Engineer: The target is a transcriptional regulator from Dyella, possibly just one domain of it, and the binder is a nanobody.
Target sequence: MQRRAEDVVGMLKAVGNQNRLLLLCQMLDGKRSVNDLAETLGVAQSVVSQHLSLLRREGLVQGRREGQSIYYRISDERVHALMAALHEVLCKR
Starting nanobody sequence: QVQLVESGGGLVQPGGSLRLSCAASGFTFRSYSMGWFRQDPGKEREFVAALIIIGDSTAYADSVKGRFTISRDNAKNTLYLQMNNPKPEDTAVYYCARVEYYDSSSGTVEGEYWGQGTQVTVSS

Folding the sequences together gives this model.
Amino acid sequence: MQRRAEDVVGMLKAVGNQNRLLLLCQMLDGKRSVNDLAETLGVAQSVVSQHLSLLRREGLVQGRREGQSIYYRISDERVHALMAALHEVLCKR
Amino acid sequence: QVQLVESGGGLVQPGGSLRLSCAASGFTFRSYSMGWFRQDPGKEREFVAALIIIGDSTAYADSVKGRFTISRDNAKNTLYLQMNNPKPEDTAVYYCARVEYYDSSSGTVEGEYWGQGTQVTVSS
Repeated sequence: MQRRAEDVVGMLKAVGNQNRLLLLCQMLDGKRSVNDLAETLGVAQSVVSQHLSLLRREGLVQGRREGQSIYYRISDERVHALMAALHEVLCKR
Repeated sequence: QVQLVESGGGLVQPGGSLRLSCAASGFTFRSYSMGWFRQDPGKEREFVAALIIIGDSTAYADSVKGRFTISRDNAKNTLYLQMNNPKPEDTAVYYCARVEYYDSSSGTVEGEYWGQGTQVTVSS
């Protein structure tokens, strides 16, 4: 119980930032390149990379180089389901 | 383990109709974008249709627009493809897949987790 709660709190702290929340939402339809995420959010690629690095350290996303781009995806099925539920609240009327 | 099992294929006459089903298990089905793909003999697998979570939208290959309709029943963890007015060129093995990549600007859709597929044959 305590260990599980500590893991959940860590995940919530990682998600509890506007940019990180929006990045996770953008990956609901699959992997996205750093360039695409930066263009979608309207922020510098360095800002996106910093947030993705934090999410990766928390085990929420994985990155992989594919050709000349680095693609990120949500790496935990339960986190994906949570973000889909939040997307209903955040990105829909 | 993610599992996708296609069914409902068979022989259909041009101008008829057929509905394909895809039973999903091992993941939270309602949370994922899903799609249908098909493979002609001797060719690479091609995109047919997708339900996209962001924007709550659908995407179709140009060759099937207006004839095929993708839908889902989240309560039954099932994806559907309604094939109306099929043509001989629609003959293929049909696969459902979870969407792994979607680019709205190019219309490119890539899938993951492939099963055995279901054969659709449109007679001439």
Everything we discuss is computed, not measured: the structures are models, and each shift in binding is read from how a structure prediction model scores that variant's interface.

Engineer: Each mutant is compared with the incumbent, the best design so far, and numbering simply runs along each chain. Take Ser31Lys in CDR1 together with Ile54Gln in CDR2. Is the pair a neutral change as far as predicted binding goes?

Analyst: No, it's predicted to be strongly detrimental, so the incumbent stays. In the incumbent, Ser31 packs against the target's Ala81 and its backbone hydrogen-bonds to His80. Ile54 packs on Gln26, Leu28 and Asp29, with a backbone hydrogen bond to Asp29. The mutant has no reliably placed interface, so its contacts can't be read. Both mutations put polar side chains where there was packing, which may hurt, but the pair doesn't say which matters more.

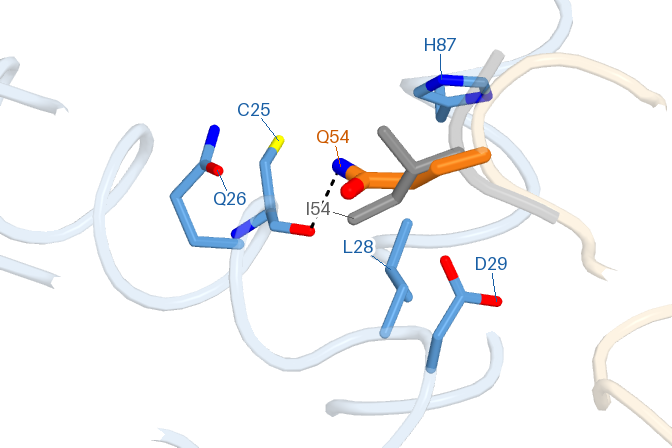
Ile54Gln near target residues Cys25, Gln26, Leu28, Asp29 and His87, with the old side chain in gray, the new one in orange and the target's residues in blue. The close-ups each come from a single predicted structure, whose polar contacts are dashed; the text counts only contacts that most of the models share.

Engineer: Next is Phe27Tyr, at the start of CDR1. Which direction does the predicted affinity for the target move?

Analyst: Nowhere; it's predicted to stay put, and the incumbent is kept. Phe27 only grazes the target's Glu77, and Tyr27 does the same. The added hydroxyl probably matters little because this position sits at the edge of the contact.

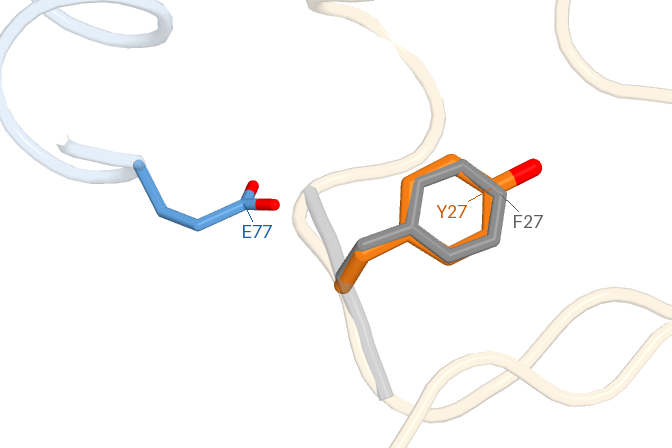
Phe27Tyr beside the target's Glu77.

Engineer: Now Ser31Ile in CDR1 with Ile53Leu in CDR2. Does the pair improve the modelled complementarity at the interface with the target?

Analyst: No, predicted binding worsens, and neither mutation is carried forward. Ile31 keeps the backbone hydrogen bond to His80 and packs more widely, on His80, Ala81 and Ala84. Leu53 keeps its backbone hydrogen bond to Asp29 but loses the packing Ile53 had on Leu28. That loss may outweigh the gain, though the two effects aren't separated here.

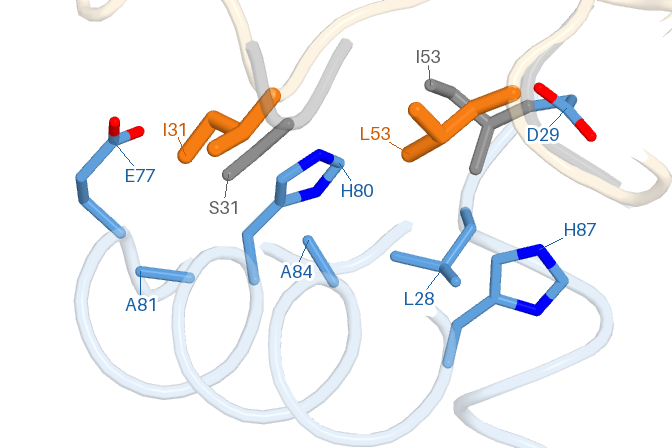
Ser31Ile and Ile53Leu, with target residues Leu28, Asp29, Glu77, His80, Ala81, Ala84 and His87.

Engineer: I'd be much obliged if you could tell me whether Gly55Asn with Asp56Leu, neighbours in CDR2, improves the predicted affinity of this binder for the target.

Analyst: No, the predicted affinity drops, so the incumbent stands. Gly55 merely brushes His87, while Asp56 packs on Lys92 and forms a salt bridge with it. In the mutant, neither new residue holds a steady contact with the target. Leucine has no charge to pair with a lysine, which may be part of the cost, but Gly55Asn could contribute too.

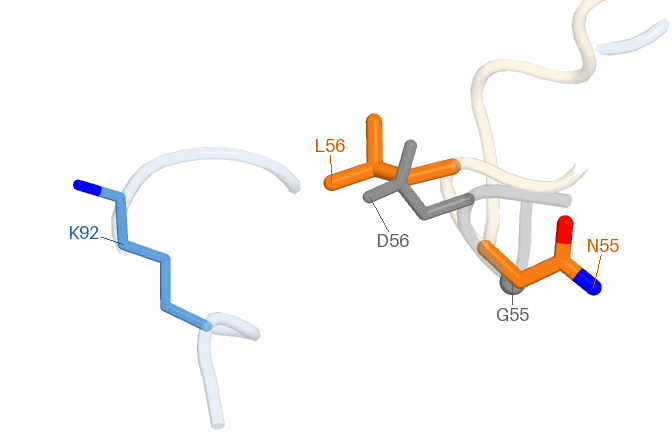
Asp56Leu and Gly55Asn near the target's Lys92.

Engineer: What about Tyr32Thr in CDR1 with Arg98Asn in CDR3? Is that a neutral change as far as predicted binding goes?

Analyst: No, it's predicted to be detrimental by a wide margin, and the incumbent remains. Tyr32 hydrogen-bonds to Glu77 and packs on His80. Arg98 forms a salt bridge with Glu77, despite the like charge of the target's Arg73 nearby. With both replaced, the model no longer settles on an interface. Asparagine can't supply arginine's positive charge, a likely handicap opposite a glutamate, but this mutant can't divide the blame.

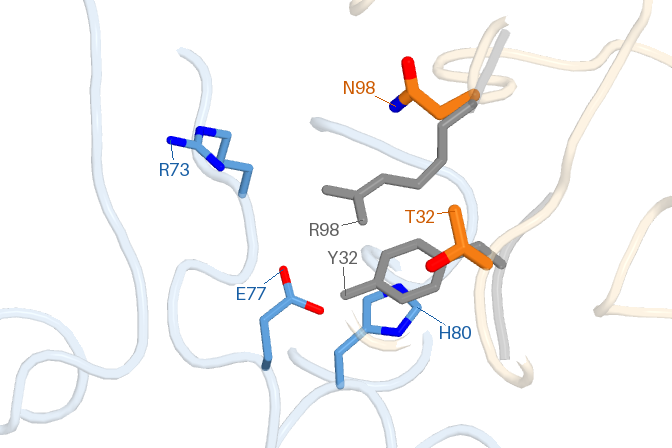
Tyr32Thr and Arg98Asn, with target residues Arg73, Glu77 and His80.

Engineer: Then consider Tyr32Ser alone. Which direction does the predicted affinity for the target move?

Analyst: Downward, by prediction, so Tyr32 stays in the incumbent. Ser32 loses the hydrogen bond to Glu77 and only skims His80. Elsewhere, the binder's Tyr101 in CDR3 stops packing on the target's Tyr71. Serine is probably too small to replace the tyrosine ring, and here the effect belongs to position 32 alone.

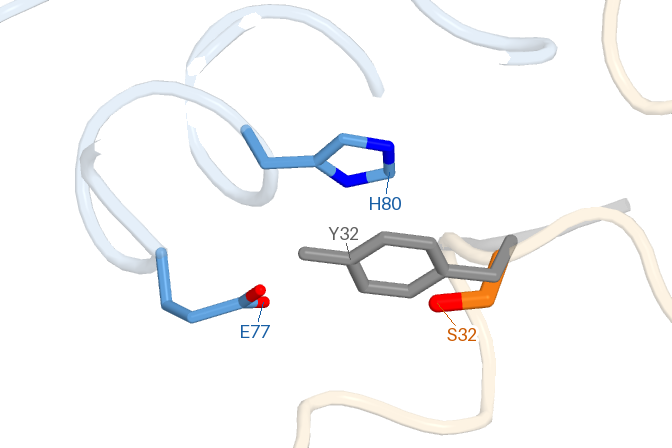
Tyr32Ser with the target's Glu77 and His80.

Engineer: And Arg98Trp alone, in CDR3? Does it improve the modelled complementarity at the interface with the target?

Analyst: No, predicted binding worsens greatly, and the incumbent keeps Arg98. The salt bridge to Glu77 can't be traced in the mutant, because the interface isn't placed with confidence. Tryptophan is large but uncharged, so it can't answer Glu77's negative charge. That is the likely reason, and with only one mutation, the loss is down to this position.

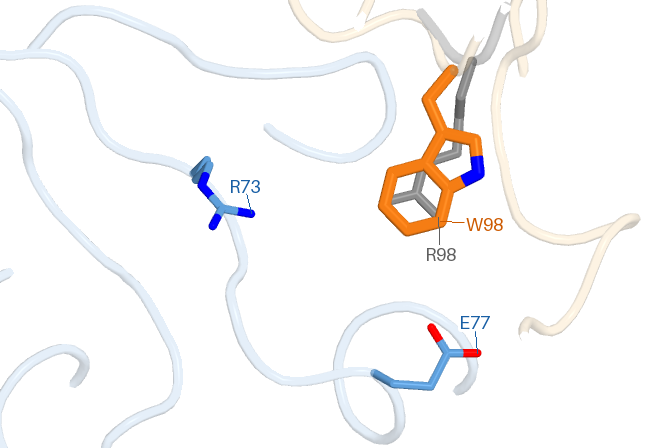
Arg98Trp beside the target's Arg73 and Glu77.

Engineer: I'd be much obliged if you could tell me whether Ser31Ala in CDR1 with Glu100Ser in CDR3 improves the predicted affinity of this binder for the target.

Analyst: Yes, the predicted affinity improves, and this mutant becomes the incumbent with both mutations. Ala31 keeps the backbone hydrogen bond to His80, though its packing on Ala81 isn't registered in this comparison. Ser100 keeps the backbone-to-backbone hydrogen bond with Lys31 but gives up Glu100's salt bridges to Lys31 and Arg73. The binder's Glu112 also loses its salt bridge with Arg73. Fewer contacts with a better prediction is a result the contacts don't explain, nor do they show which mutation helps.

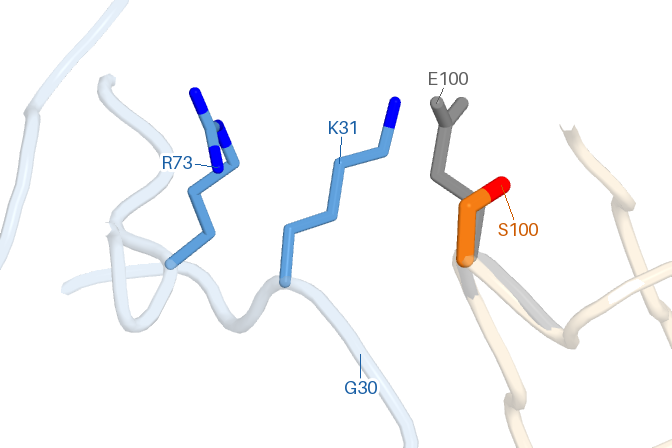
Glu100Ser near target residues Gly30, Lys31 and Arg73.

Engineer: On that new incumbent, try Arg30Ser in CDR1 with Ile54Phe in CDR2. Is the pair a neutral change as far as predicted binding goes?

Analyst: No, it's predicted to be detrimental, so neither mutation is kept. Arg30 forms a salt bridge with Glu88, and Ser30 has no steady contact. Phe54 keeps the backbone hydrogen bond to Asp29, but its packing moves from Gln26, Leu28 and Asp29 to Cys25, Gln26 and His87. Ser33 also stops packing on Asp29. Losing arginine's charge opposite Glu88 may contribute, but the shift at position 54 could matter as much.

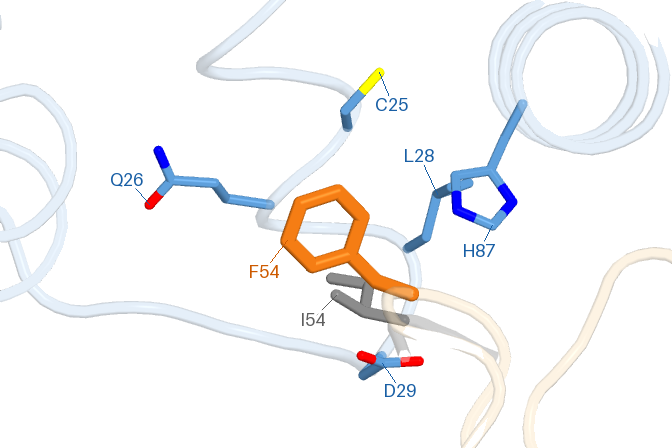
Ile54Phe with target residues Cys25, Gln26, Leu28, Asp29 and His87.

Engineer: Ile54Leu on its own is a gentler swap. Which direction does the predicted affinity for the target move?

Analyst: Nowhere; it's predicted to hold steady, and the incumbent keeps isoleucine. Leu54 still packs on Gln26 and keeps the backbone hydrogen bond to Asp29, though packing on Leu28 and Asp29 is lost. Leucine is an isomer of isoleucine, equally greasy, which may be why the change is tolerated.

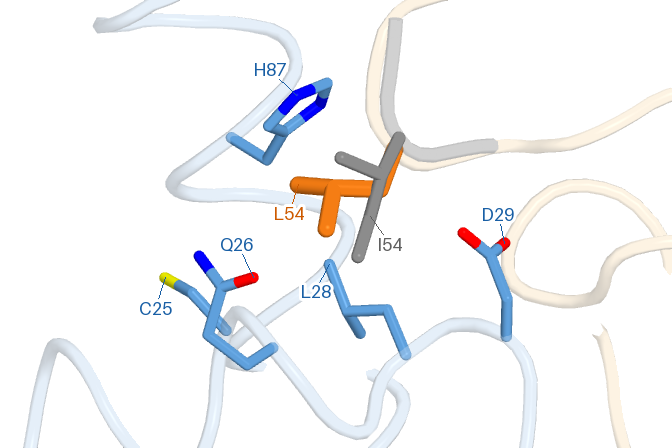
Ile54Leu with target residues Cys25, Gln26, Leu28, Asp29 and His87.

Engineer: Asp56Arg reverses a charge in CDR2. Does it improve the modelled complementarity at the interface with the target?

Analyst: No, predicted binding is unchanged, and Asp56 stays in the incumbent. Asp56 packs on Lys92 in this incumbent, while Arg56 has no steady contact, as expected for two positive charges. Ser33 loses its packing on Asp29 as well. Since the prediction doesn't move, the Asp56 contact probably contributes little by itself.

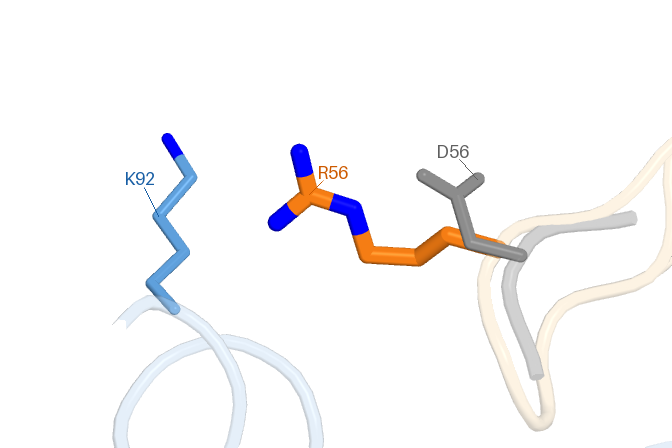
Asp56Arg near the target's Lys92.

Engineer: I'd be much obliged if you could tell me whether Tyr32Phe in CDR1 with Ile53Val in CDR2 improves the predicted affinity of this binder for the target.

Analyst: No, the predicted affinity drops, and the incumbent is unchanged. Phe32 still packs on His80, and on Glu77 too, but without a hydroxyl it can't make tyrosine's hydrogen bond to Glu77. Val53 keeps its backbone hydrogen bond to Asp29 and loses the packing on Leu28. Ser33's packing on Asp29 and Tyr101's on Tyr71 also go. The two mutations can't be told apart here.

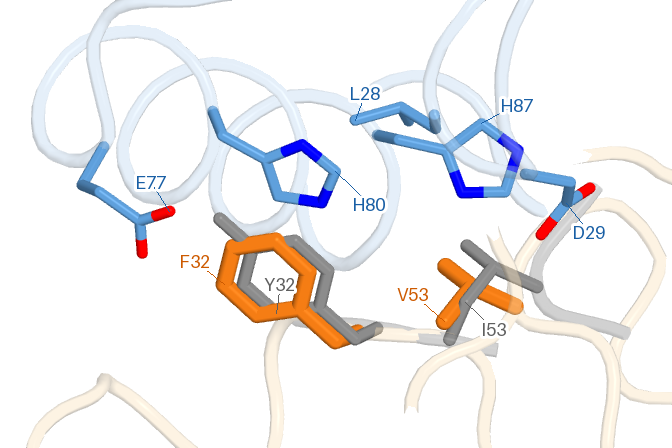
Ile53Val and Tyr32Phe, with target residues Leu28, Asp29, Glu77, His80 and His87.

Engineer: Next, Ile54Val in CDR2 with Arg98Tyr in CDR3. Is that a neutral change as far as predicted binding goes?

Analyst: No, it's predicted to be severely detrimental, so the incumbent stays. Val54 holds on to Leu28, Asp29 and the backbone hydrogen bond, losing only Gln26. Tyr98 has no steady contact, so the salt bridge to Glu77 disappears, and Tyr32's hydrogen bond to Glu77 goes with it. An uncharged tyrosine can't replace that salt bridge. This fits the Arg98Trp result, although the pair alone doesn't prove the point.

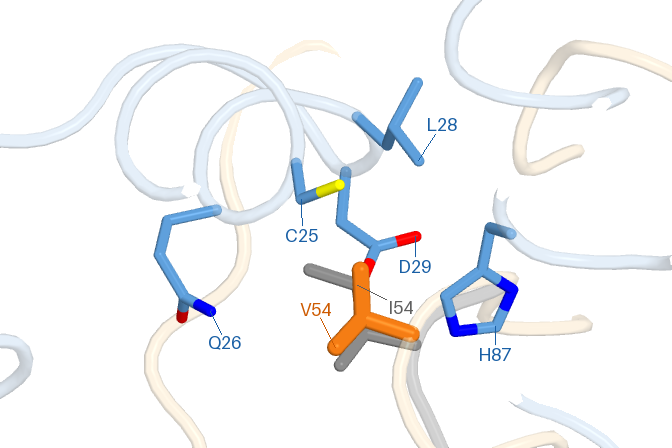
Ile54Val with target residues Cys25, Gln26, Leu28, Asp29 and His87.

Engineer: Two neighbours in CDR2 now: Ile53Arg with Ile54Tyr. Which direction does the predicted affinity for the target move?

Analyst: Downward, by prediction, and both isoleucines remain. Arg53 keeps the backbone hydrogen bond to Asp29 but loses the packing on Leu28, where a charged side chain is probably a poor match. Tyr54 keeps its backbone bond too, and packs on Cys25, Gln26 and His87 instead of Gln26, Leu28 and Asp29. The mutant even gains a backbone hydrogen bond from Gly55 to His87 and a salt bridge from Glu112 to Arg73. Those gains evidently don't compensate, and the share of each mutation is unknown.

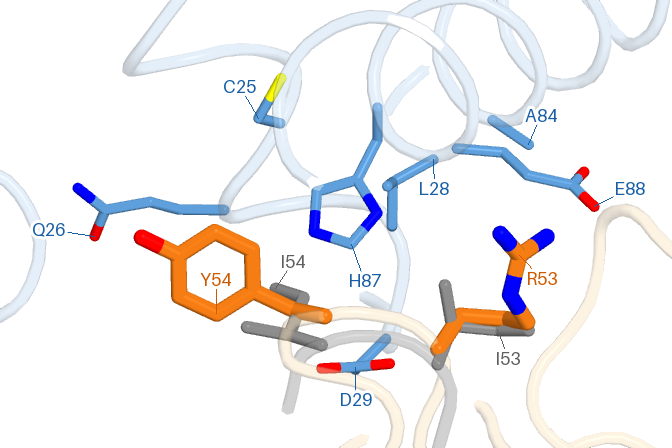
Ile54Tyr and Ile53Arg, with target residues Cys25, Gln26, Leu28, Asp29, Ala84, His87 and Glu88.

Engineer: How about Tyr32Pro in CDR1 with Asp56Leu in CDR2? Does the pair improve the modelled complementarity at the interface with the target?

Analyst: No, predicted binding worsens sharply, and the incumbent stands. Pro32 just touches Leu28 and His80, without the hydrogen bond to Glu77. Leu56 trades Lys92 for a glancing contact with His87. Ala31's backbone hydrogen bond to His80 and Ile52's packing on Asp29 vanish too, while Glu112 gains a salt bridge with Arg73. Proline's rigid ring may disturb the CDR1 loop, but Asp56Leu is present as well.

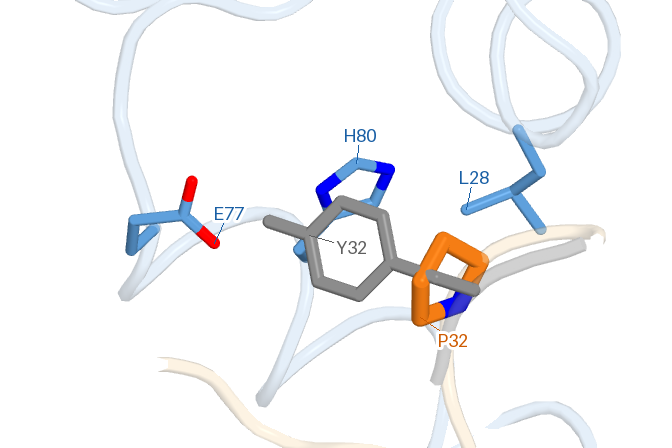
Tyr32Pro with target residues Leu28, Glu77 and His80.

Engineer: I'd be much obliged if you could tell me whether Ile53Met, in CDR2, improves the predicted affinity of this binder for the target.

Analyst: No, the predicted affinity is steady, and the incumbent keeps Ile53. Met53 retains both the packing on Leu28 and the backbone hydrogen bond to Asp29; only Ser33's packing on Asp29 is lost. Methionine is also greasy and long enough to reach Leu28, which probably explains the tie.

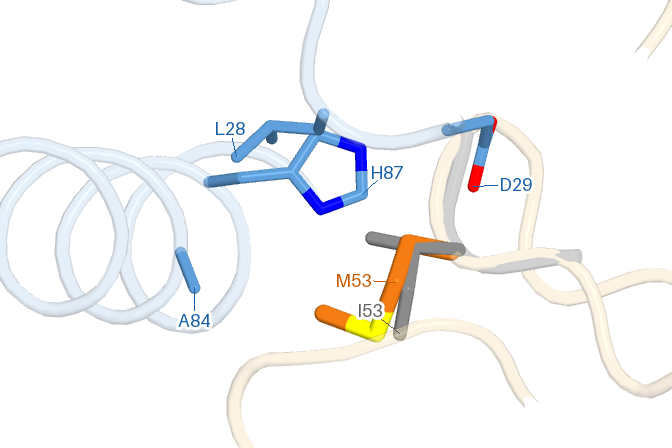
Ile53Met with target residues Leu28, Asp29, Ala84 and His87.

Engineer: One position earlier in CDR2 is Ile52Leu. Is it a neutral change as far as predicted binding goes?

Analyst: No, it's predicted to be beneficial, so Leu52 joins Ala31 and Ser100 in the incumbent. Ile52 packs on Asp29, and so does Leu52. The listed contacts are the same, so they don't explain the gain. A slightly better fit of the differently branched side chain is possible, but that is a guess.

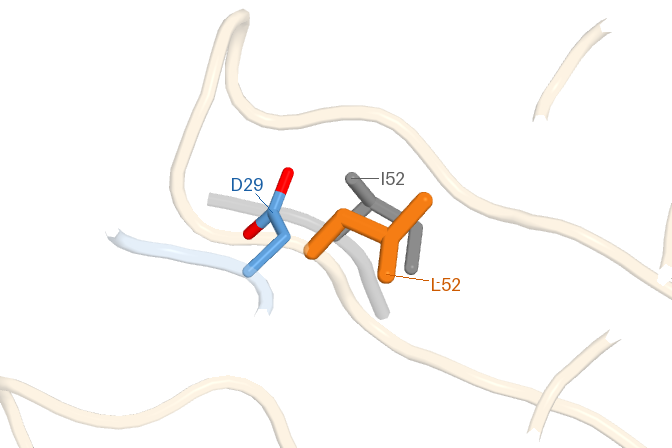
Ile52Leu beside the target's Asp29.

Engineer: Then Ala31Leu in CDR1 with Arg98Asn in CDR3. Which direction does the predicted affinity for the target move?

Analyst: Downward, and far, by prediction; the incumbent keeps Ala31 and Arg98. Leu31 holds the backbone hydrogen bond to His80 and packs on Ala81 and also Ala84. Asn98 makes no steady contact, so the salt bridge to Glu77 is gone, and Thr28 no longer packs on Ala81. The missing positive charge is the likelier cause, given Arg98Trp, but Ala31Leu isn't cleared.

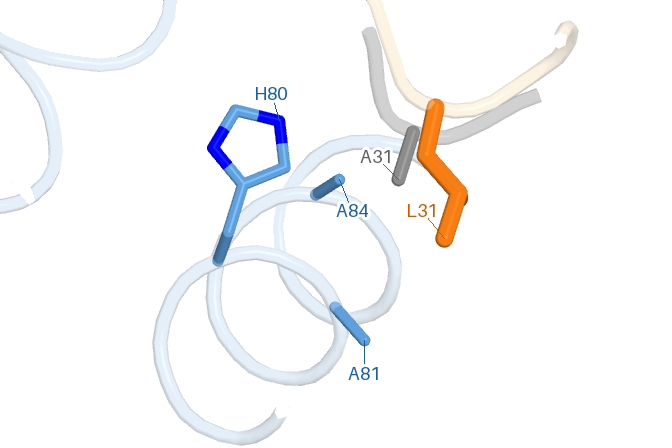
Ala31Leu with target residues His80, Ala81 and Ala84.

Engineer: Which design is the overall best, then?

Analyst: It's the incumbent carrying Ser31Ala, Ile52Leu and Glu100Ser, predicted to be far better than the starting nanobody. Whether it really binds is unknown.
Final nanobody sequence: QVQLVESGGGLVQPGGSLRLSCAASGFTFRAYSMGWFRQDPGKEREFVAALLIIGDSTAYADSVKGRFTISRDNAKNTLYLQMNNPKPEDTAVYYCARVSYYDSSSGTVEGEYWGQGTQVTVSS

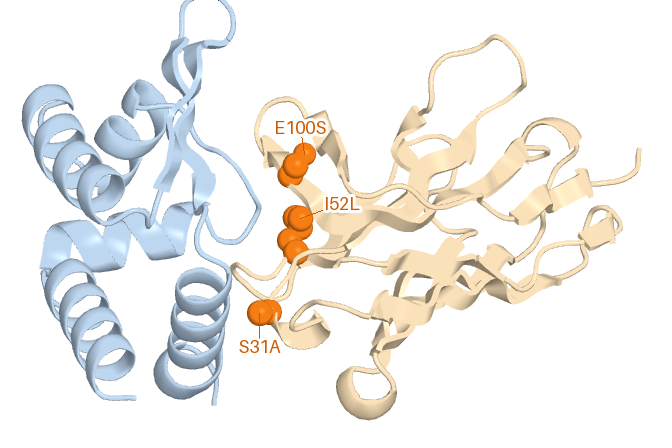
The whole final complex, with the target in pale blue, the binder in pale orange and the side chains that differ from the start as orange spheres.

Engineer: What does this target want from a binder?

Analyst: Above all, the predictions favor a positive charge at position 98, facing Glu77. Every mutant without Arg98 falls far behind, including Arg98Trp alone. At 32 they favor tyrosine, which offers both a ring for His80 and a hydroxyl. Serine alone is worse, and threonine, phenylalanine and proline appear only in losing pairs.

In CDR2, positions 53 and 54 suit greasy, unbranched or branched side chains beside Leu28 and Gln26. Met53 and Leu54 each match isoleucine, while polar, charged or aromatic replacements there appear only in pairs that lose. At 52, leucine is favored over isoleucine, for reasons the contacts don't show.

Ala31 and Ser100 are favored together, with their separate shares unknown. Larger side chains at 31 appear only in losing pairs, so keeping it small is a cautious choice. Arg30, opposite Glu88, is worth keeping on the same tentative footing. Positions 27 and 56 look more forgiving, since Phe27Tyr and Asp56Arg change nothing, though Asp56Leu appears only in losing pairs.

The main thing to avoid is giving up the charge at 98 for extra packing elsewhere. More contacts don't guarantee a better prediction here, and fewer don't rule one out.